# Nanobody recognition of acetyltransferase YpeA

Target, acetyltransferase YpeA: MERFFRQFDEVSFCEWQDAKCLRGVLIQKTTTAYLAFDVAGEIVGAVLGGMLGSRGTINHLAVSPRYRSQGVGQRLVEAASSDMKRVGVLRMFLFVDDANLAGKRFWTAQGFCEPHGERTFERDL

Starting nanobody, numbered sequentially along the chain: QVQLQESGGGLVQAGGSLRLSCAASGRIDSNYVMGWFRQAPGKEREFVATVRWGDGKTVYADFVKGRFTLSRDNAKNMVYLQMNSLKPEDTAVYYCGAGRLVKEGNFGIVGFYWGQGTQVTVSS

Here is the predicted structure of the unmutated complex.
């Protein structure tokens, strides 16, 4: 258990963003983050989310291929969702590549749906 | 879900002492580990000291062993960091942090919670 806190800034086996960027996100008070560990203490999954008022996001979800289909992703999403709900978030958003059919099925199984009548606008800063 | 609030930072001369406090709001059970991390400008956040809530086991980073002492008040959900023999290299924002382990069969999940930080400045 103590090893988890000593290695907050370590990225080992998850397909994450750059470790430096990830650490920056984890320390912001408007984020929620959960890590999954196996019995050997190795990171096998992660979820990162953001919160602002009544809105929340899932920015990243990754599960080690060794642990896929064992409920790790579902439990990570449930943990992040619970945290967001507790602080007053009413709706969560995320993006899934059009070609990612497995991702679409996963999120649908978690209760997410594709909205209609809206378009996304973005700008680099 | 726990909220963390740090206090006790400030300006101190080298060789001096400060005591940081962290108050946790919400229920803290035996699955929590709480403690202190720090981040100097332009550097990575680093582990300082943590305590396991269930049995009080404390772990220190090598660089602070012997100068800093972590303690807690279990009844008030407080964690303290007594910092002695302070050096200019100890100048940083000090963050209270917590992780809570939830076991899920063949894996465990740890959630992370952070305070907003308190500045410690050690002048030469």
């Amino acid at each position: 258990m103590e090893r988890f806190f000593r290695q907050f800034d370590e990225v080992s086996f998850c397909e994450w963003q750059d470790a430096k960027c990830l650490r920056g996100v984890l320390i912001q008070k408007t984020t929620t983050a959960y890590l999954a560990f196996d019995v050997a203490g190795e990171i096998v999954g992660a979820v990162l989310g953001g919160m602002l008022g009544s809105r929340g996001t899932i920015n990243h979800l990754a599960v080690s291929p060794r642990y896929r289909s064992q409920g790790v992703g579902q439990r990570l999403v449930e943990a992040a969702s619970s945290d967001m709900k507790r602080v007053g978030v009413l709706r969560m958003f995320l993006f899934v590549d059009d070609a990612n059919l497995a991702g679409k099925r996963f999120w649908t199984a978690q209760g997410f749906c594709e909205p209609h009548g809206e378009r996304t606008f973005e700008r680099d800063l | 879900q726990v909220q963390l609030q740090e206090s006790g930072g400030g300006l101190v001369q080298a060789g001096g002492s400060l005591r940081l406090s962290c108050a946790a709001s919400g229920r803290i059970d035996s699955n929590y580990v709480m403690g202190w991390f720090r981040q100097a400008p332009g550097k990575e956040r680093e582990f300082v000291a943590t305590v396991r809530w269930g049995d009080g086991k404390t772990v220190y980073a090598d660089f602070v062993k012997g100068r800093f002492t972590l303690s807690r008040d279990n009844a008030k959900n407080m964690v303290y960091l007594q910092m002695n023999s302070l050096k200019p290299e100890d100048t940083a924002v000090y963050y209270c942090g917590a992780g809570r382990l939830v076991k899920e069969g063949n894996f465990g999940i740890v959630g992370f919670y952070w305070g907003q930080g308190t500045q410690v400045t050690v002048s030469s």

All structures and binding outcomes here are computed predictions rather than measurements.

## Candidate 1

K57→P in CDR2 + G108→M in CDR3 is predicted to strongly disfavor binding relative to the starting design. Binder K57 has no stable contact, while G108 hydrogen-bonds to target F37, backbone to backbone. The variant cannot be placed reliably, and either mutation could be responsible.

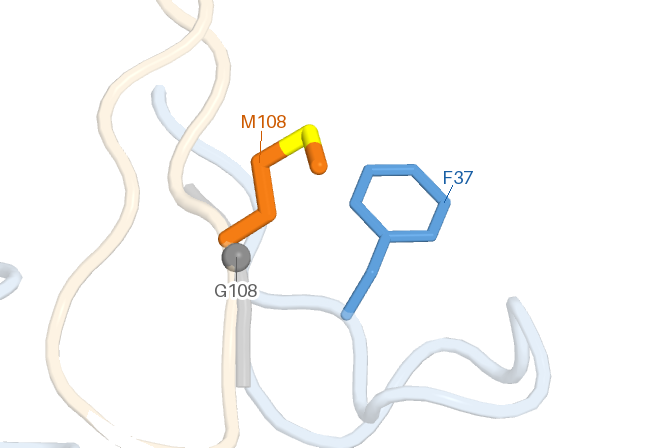
G108→M beside target F37, with old side chains gray, new ones orange and target residues blue. The close-ups each come from a single predicted structure, whose polar contacts are dashed; only those that persist from model to model count as bonds in the text.

## Candidate 2

If the binder takes on G99→Y + N106→R + F112→G in CDR3, its engagement will likely be severely impaired. Binder G99 has no lasting contact, N106 hydrogen-bonds to target Q70, and F112 lies against target F5, A33 and L35. No dependable pose remains; stripping away that hydrophobic ring is one plausible cause.

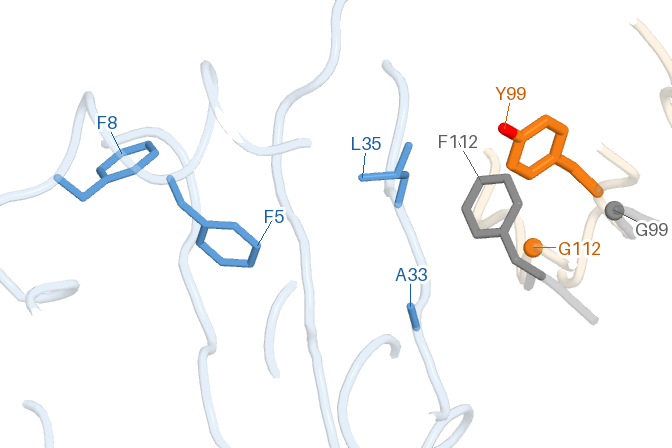
F112→G + G99→Y with target F5, F8, A33 and L35.

## Candidate 3

The binder is changed by G99→Y + F112→I, and weaker binding is expected. Isoleucine keeps position 112 hydrophobic, yet the pose is again uncertain. Its branched shape may fit poorly against target L35, or the bulky tyrosine shared with candidate 2 may be at fault.

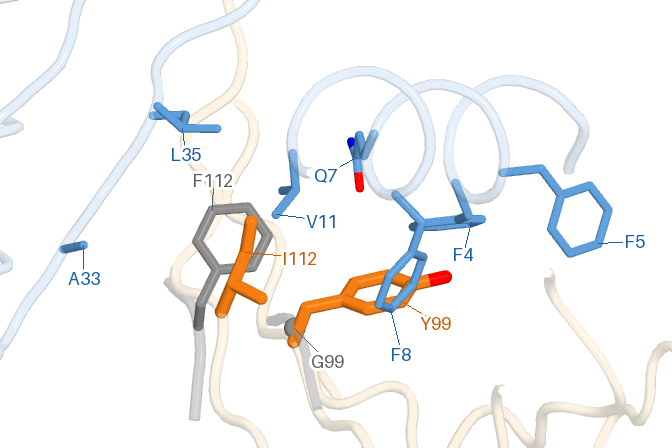
F112→I + G99→Y with target F4, F5, F8, A33 and L35.

## Candidate 4

After K103→S + G108→R in CDR3, predicted binding improves. Binder K103 has no persistent partner, but the serine hydrogen-bonds to target R75, and removing a positive charge near that arginine may also help. Binder R108 keeps the backbone bond to target F37 and adds a hydrogen bond to the backbone of target F8. These gains appear to outweigh the lost salt bridge between binder E104 and R75. Both mutations carry forward in the best design so far.

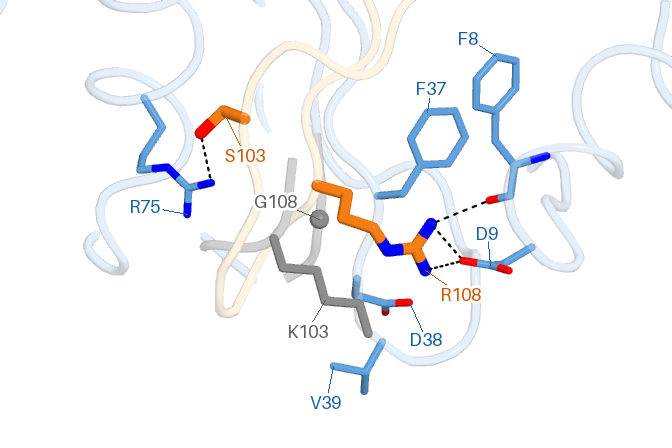
G108→R + K103→S with target F8, F37 and R75.

## Candidate 5

For the G99→D + G105→I variant, computed affinity falls sharply. These CDR3 glycines only graze the target, G99 at F4 and F8, and G105 at R75. The variant has no trustworthy pose. Position 99 may lack room for a side chain, or the loop may need glycine's flexibility.

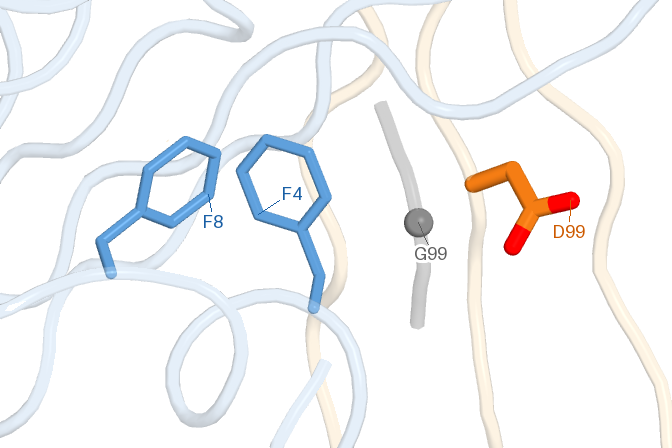
G99→D with target F4 and F8.

## Candidate 6

S103→Y + V110→S within CDR3 is predicted to disfavor binding heavily. Binder S103 hydrogen-bonds to target R75, while V110 rests on target F8 and F37 and pairs with the backbone of L35. No reliable complex emerges, perhaps because a small polar serine cannot cover those aromatic rings.

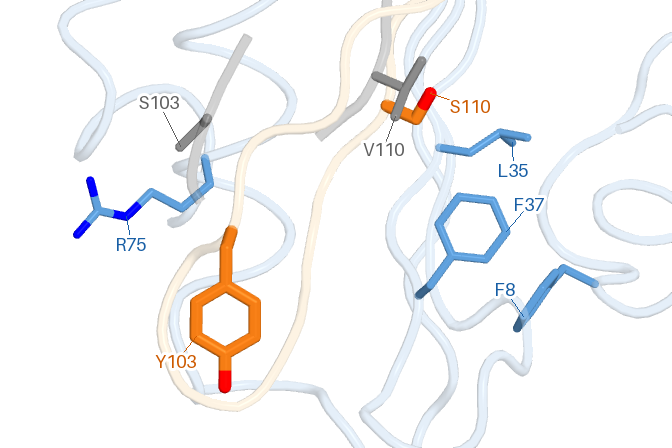
V110→S + S103→Y with target F8, L35, F37 and R75.

## Candidate 7

With R100→N + R108→Y + V110→L in CDR3, engagement will likely be impaired. Binder N100 removes a like-charge pairing with target R86, and L110 extends its packing to target F5. Binder Y108 meets target E10 and V39 but gives up the hydrogen bond to F8, and the bond from binder S103 to target R75 also disappears. The extra packing may not repay these polar losses.

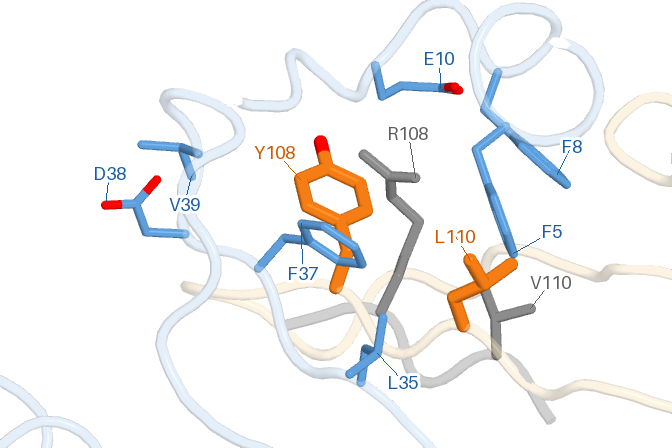
V110→L + R108→Y with target F5, F8, E10, F37 and V39.

## Candidate 8

The binder receives S103→Y + F112→H, and the modelled result is weaker binding. Tyrosine leans on target R75 in place of serine's hydrogen bond. Binder F112 sits among target F4, F5, V25 and L35 and bonds to the A33 backbone, whereas histidine merely brushes A33 in a shifted pose. Its polar ring probably suits this oily patch poorly.

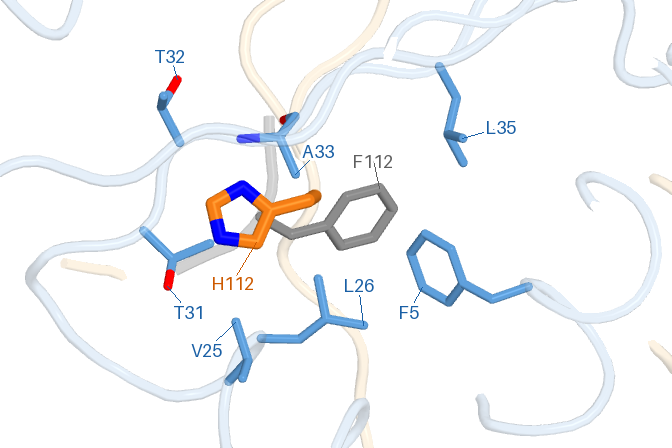
F112→H with target F5, V25, A33 and L35.

## Candidate 9

After I109→S + G111→P in CDR3, predicted binding is greatly reduced, with no credible pose. Binder I109 nestles against target A36, L76 and A79, and G111 skims A33 and Y34. Serine would forfeit hydrophobic packing, while proline could distort the stretch that pairs with the target's strand.

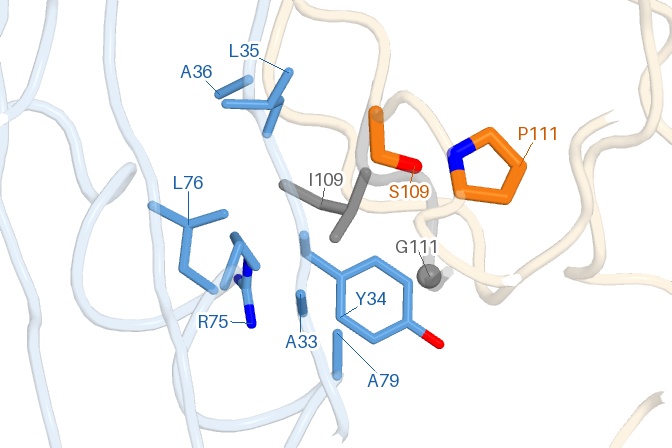
I109→S + G111→P with target A33, Y34, A36, L76 and A79.

## Candidate 10

For the variant with R52→H in CDR2 + V110→I + G111→V, predicted affinity holds about steady. Position 52 loses a faint contact with target Q7. Binder I110 keeps its contacts with target L35 and F37 and trades F8 for F4. Binder V111 gains packing against target Y34, but Y113 loses a hydrogen bond to target D83. The changes may cancel, and none is kept.

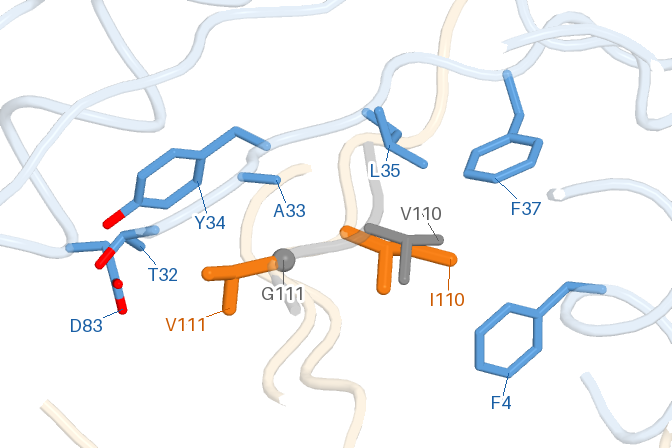
V110→I + G111→V with target F4, Y34, L35 and F37.

## Candidate 11

F107→A + V110→G in CDR3 is expected to disfavor binding strongly. Binder F107 fits among target D38, V44, Y67, Q70 and V72, and V110 covers target F8 and F37. The variant finds no convincing pose, consistent with removing hydrophobic bulk from both sites at once.

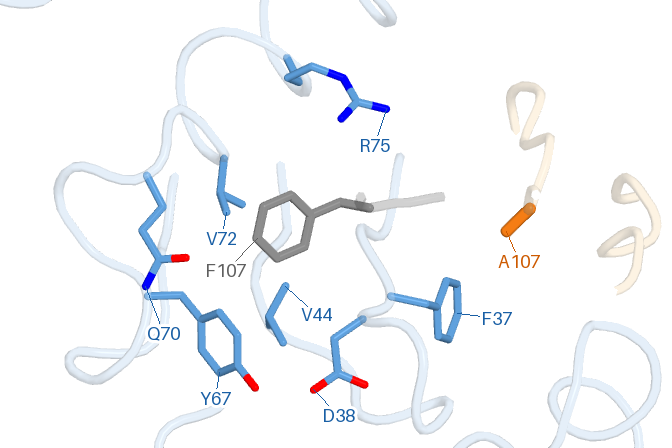
F107→A overlaid on the earlier design's pose, with target D38, V44, Y67, Q70 and V72.

## Candidate 12

If the binder takes on D55→N in CDR2 + R108→G, engagement will likely be much impaired, and the pose becomes uncertain. Binder D55 has no regular contact, and glycine cannot supply arginine's side-chain bond to target F8. However, the starting design also has G108, so that loss does not fully explain the drop.

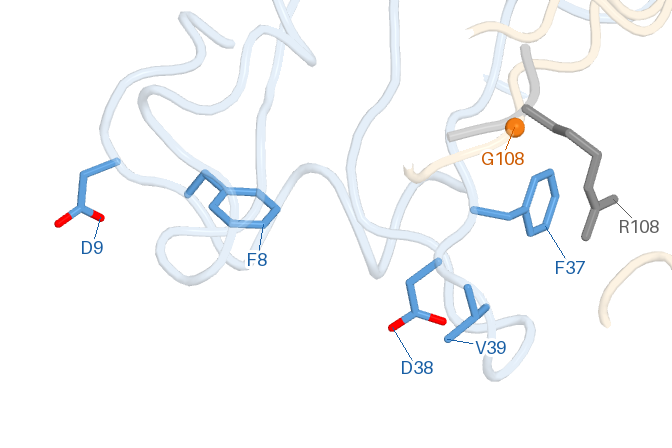
R108→G with target F8, D9 and F37.

## Candidate 13

The binder is changed by V33→I in CDR1 + G111→A + F112→L, and a large predicted enhancement follows. Binder A111 packs against target Y34, which glycine only skims. Binder L112 keeps the backbone bond to target A33 and the contact with L35, but releases F4, F5 and V25. As the pose shifts, binder position 33 leaves target F4, Q7 and F8.

Contacts alone do not explain the gain. Alanine may stiffen the paired segment and leucine may let it sit better, but neither is tested alone. All three mutations carry forward in the best design so far.

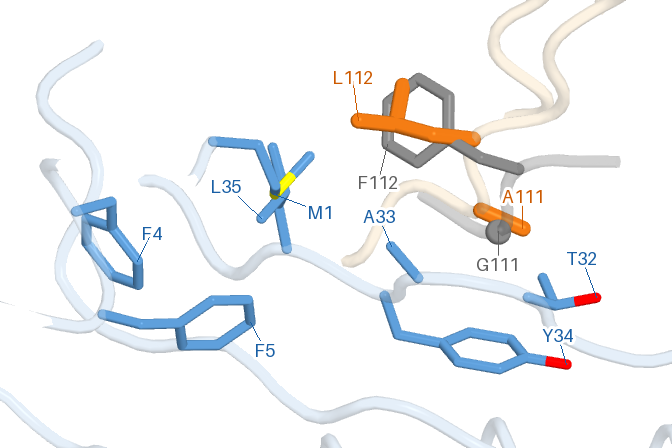
F112→L + G111→A with target F4, F5, A33, Y34 and L35.

## Candidate 14

After R108→I + Y113→M in CDR3, computed binding is reduced. Isoleucine retains the backbone bond to target F37 but loses arginine's packing against it, and the pose moves. Position 113 swaps a glancing contact with target D83 for one with T32. Arginine's longer chain may cover F37 better.

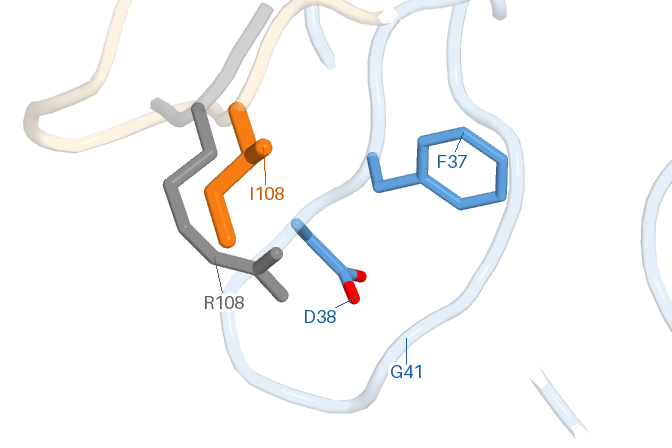
R108→I with target F37, D38 and G41.

## Candidate 15

For the S103→L + F107→N + Y113→E variant, predicted affinity declines steeply, and no pose is secure. Leucine cannot reproduce serine's hydrogen bond to target R75, and asparagine is small and polar for the pocket lined by target V44, Y67 and V72. Glutamate could also be repelled by target D83, which binder Y113 grazes.

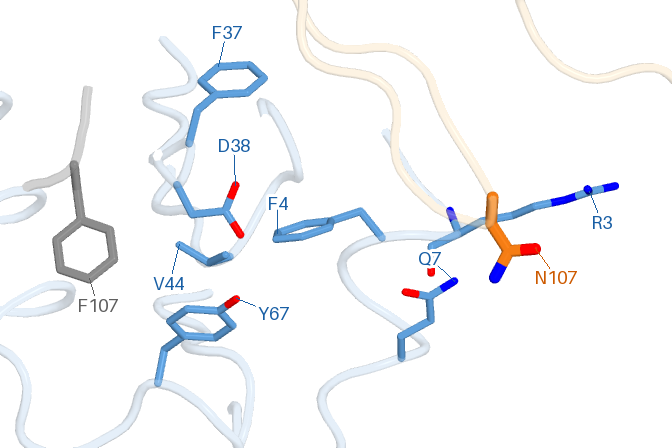
F107→N overlaid on the earlier design's pose, with target F37, D38, V44 and Y67.

## The final design

Candidate 13 is the best overall, carrying V33→I + K103→S + G108→R + G111→A + F112→L. Its predicted binding far exceeds that of the starting design, with moderate confidence in the interface.

Final sequence: QVQLQESGGGLVQAGGSLRLSCAASGRIDSNYIMGWFRQAPGKEREFVATVRWGDGKTVYADFVKGRFTLSRDNAKNMVYLQMNSLKPEDTAVYYCGAGRLVSEGNFRIVALYWGQGTQVTVSS

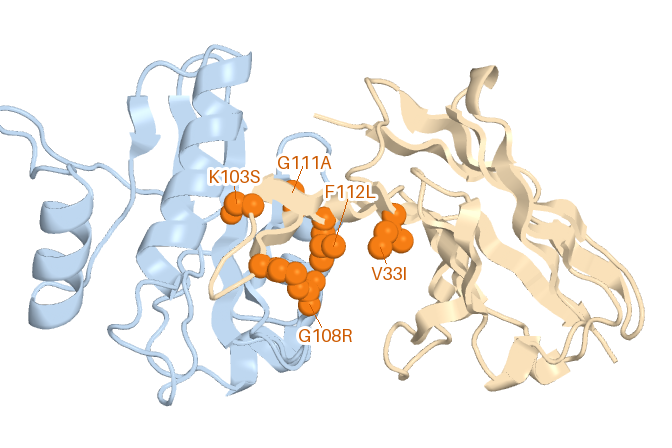
The final complex, with target pale blue, binder pale orange and mutated side chains as orange spheres.

## What YpeA asks of a binder

The predictions favor a CDR3 that runs along the target's strand, with binder positions 108, 110 and 112 bonded to the backbones of target F37, L35 and A33. They favor hydrophobic side chains around this pairing: phenylalanine at 107 by target V44, Y67 and V72; isoleucine at 109 against A36 and L76; valine or isoleucine at 110 over F37; alanine at 111 against Y34; and leucine at 112 against L35. Serine at 103, bonded to target R75, and arginine at 108 complete the preferred set.

They disfavor variants with small or polar residues at 107, 109, 110 or 112, proline at 111, or a replacement for G99. Because every candidate combines mutations, these single-position preferences remain inferences.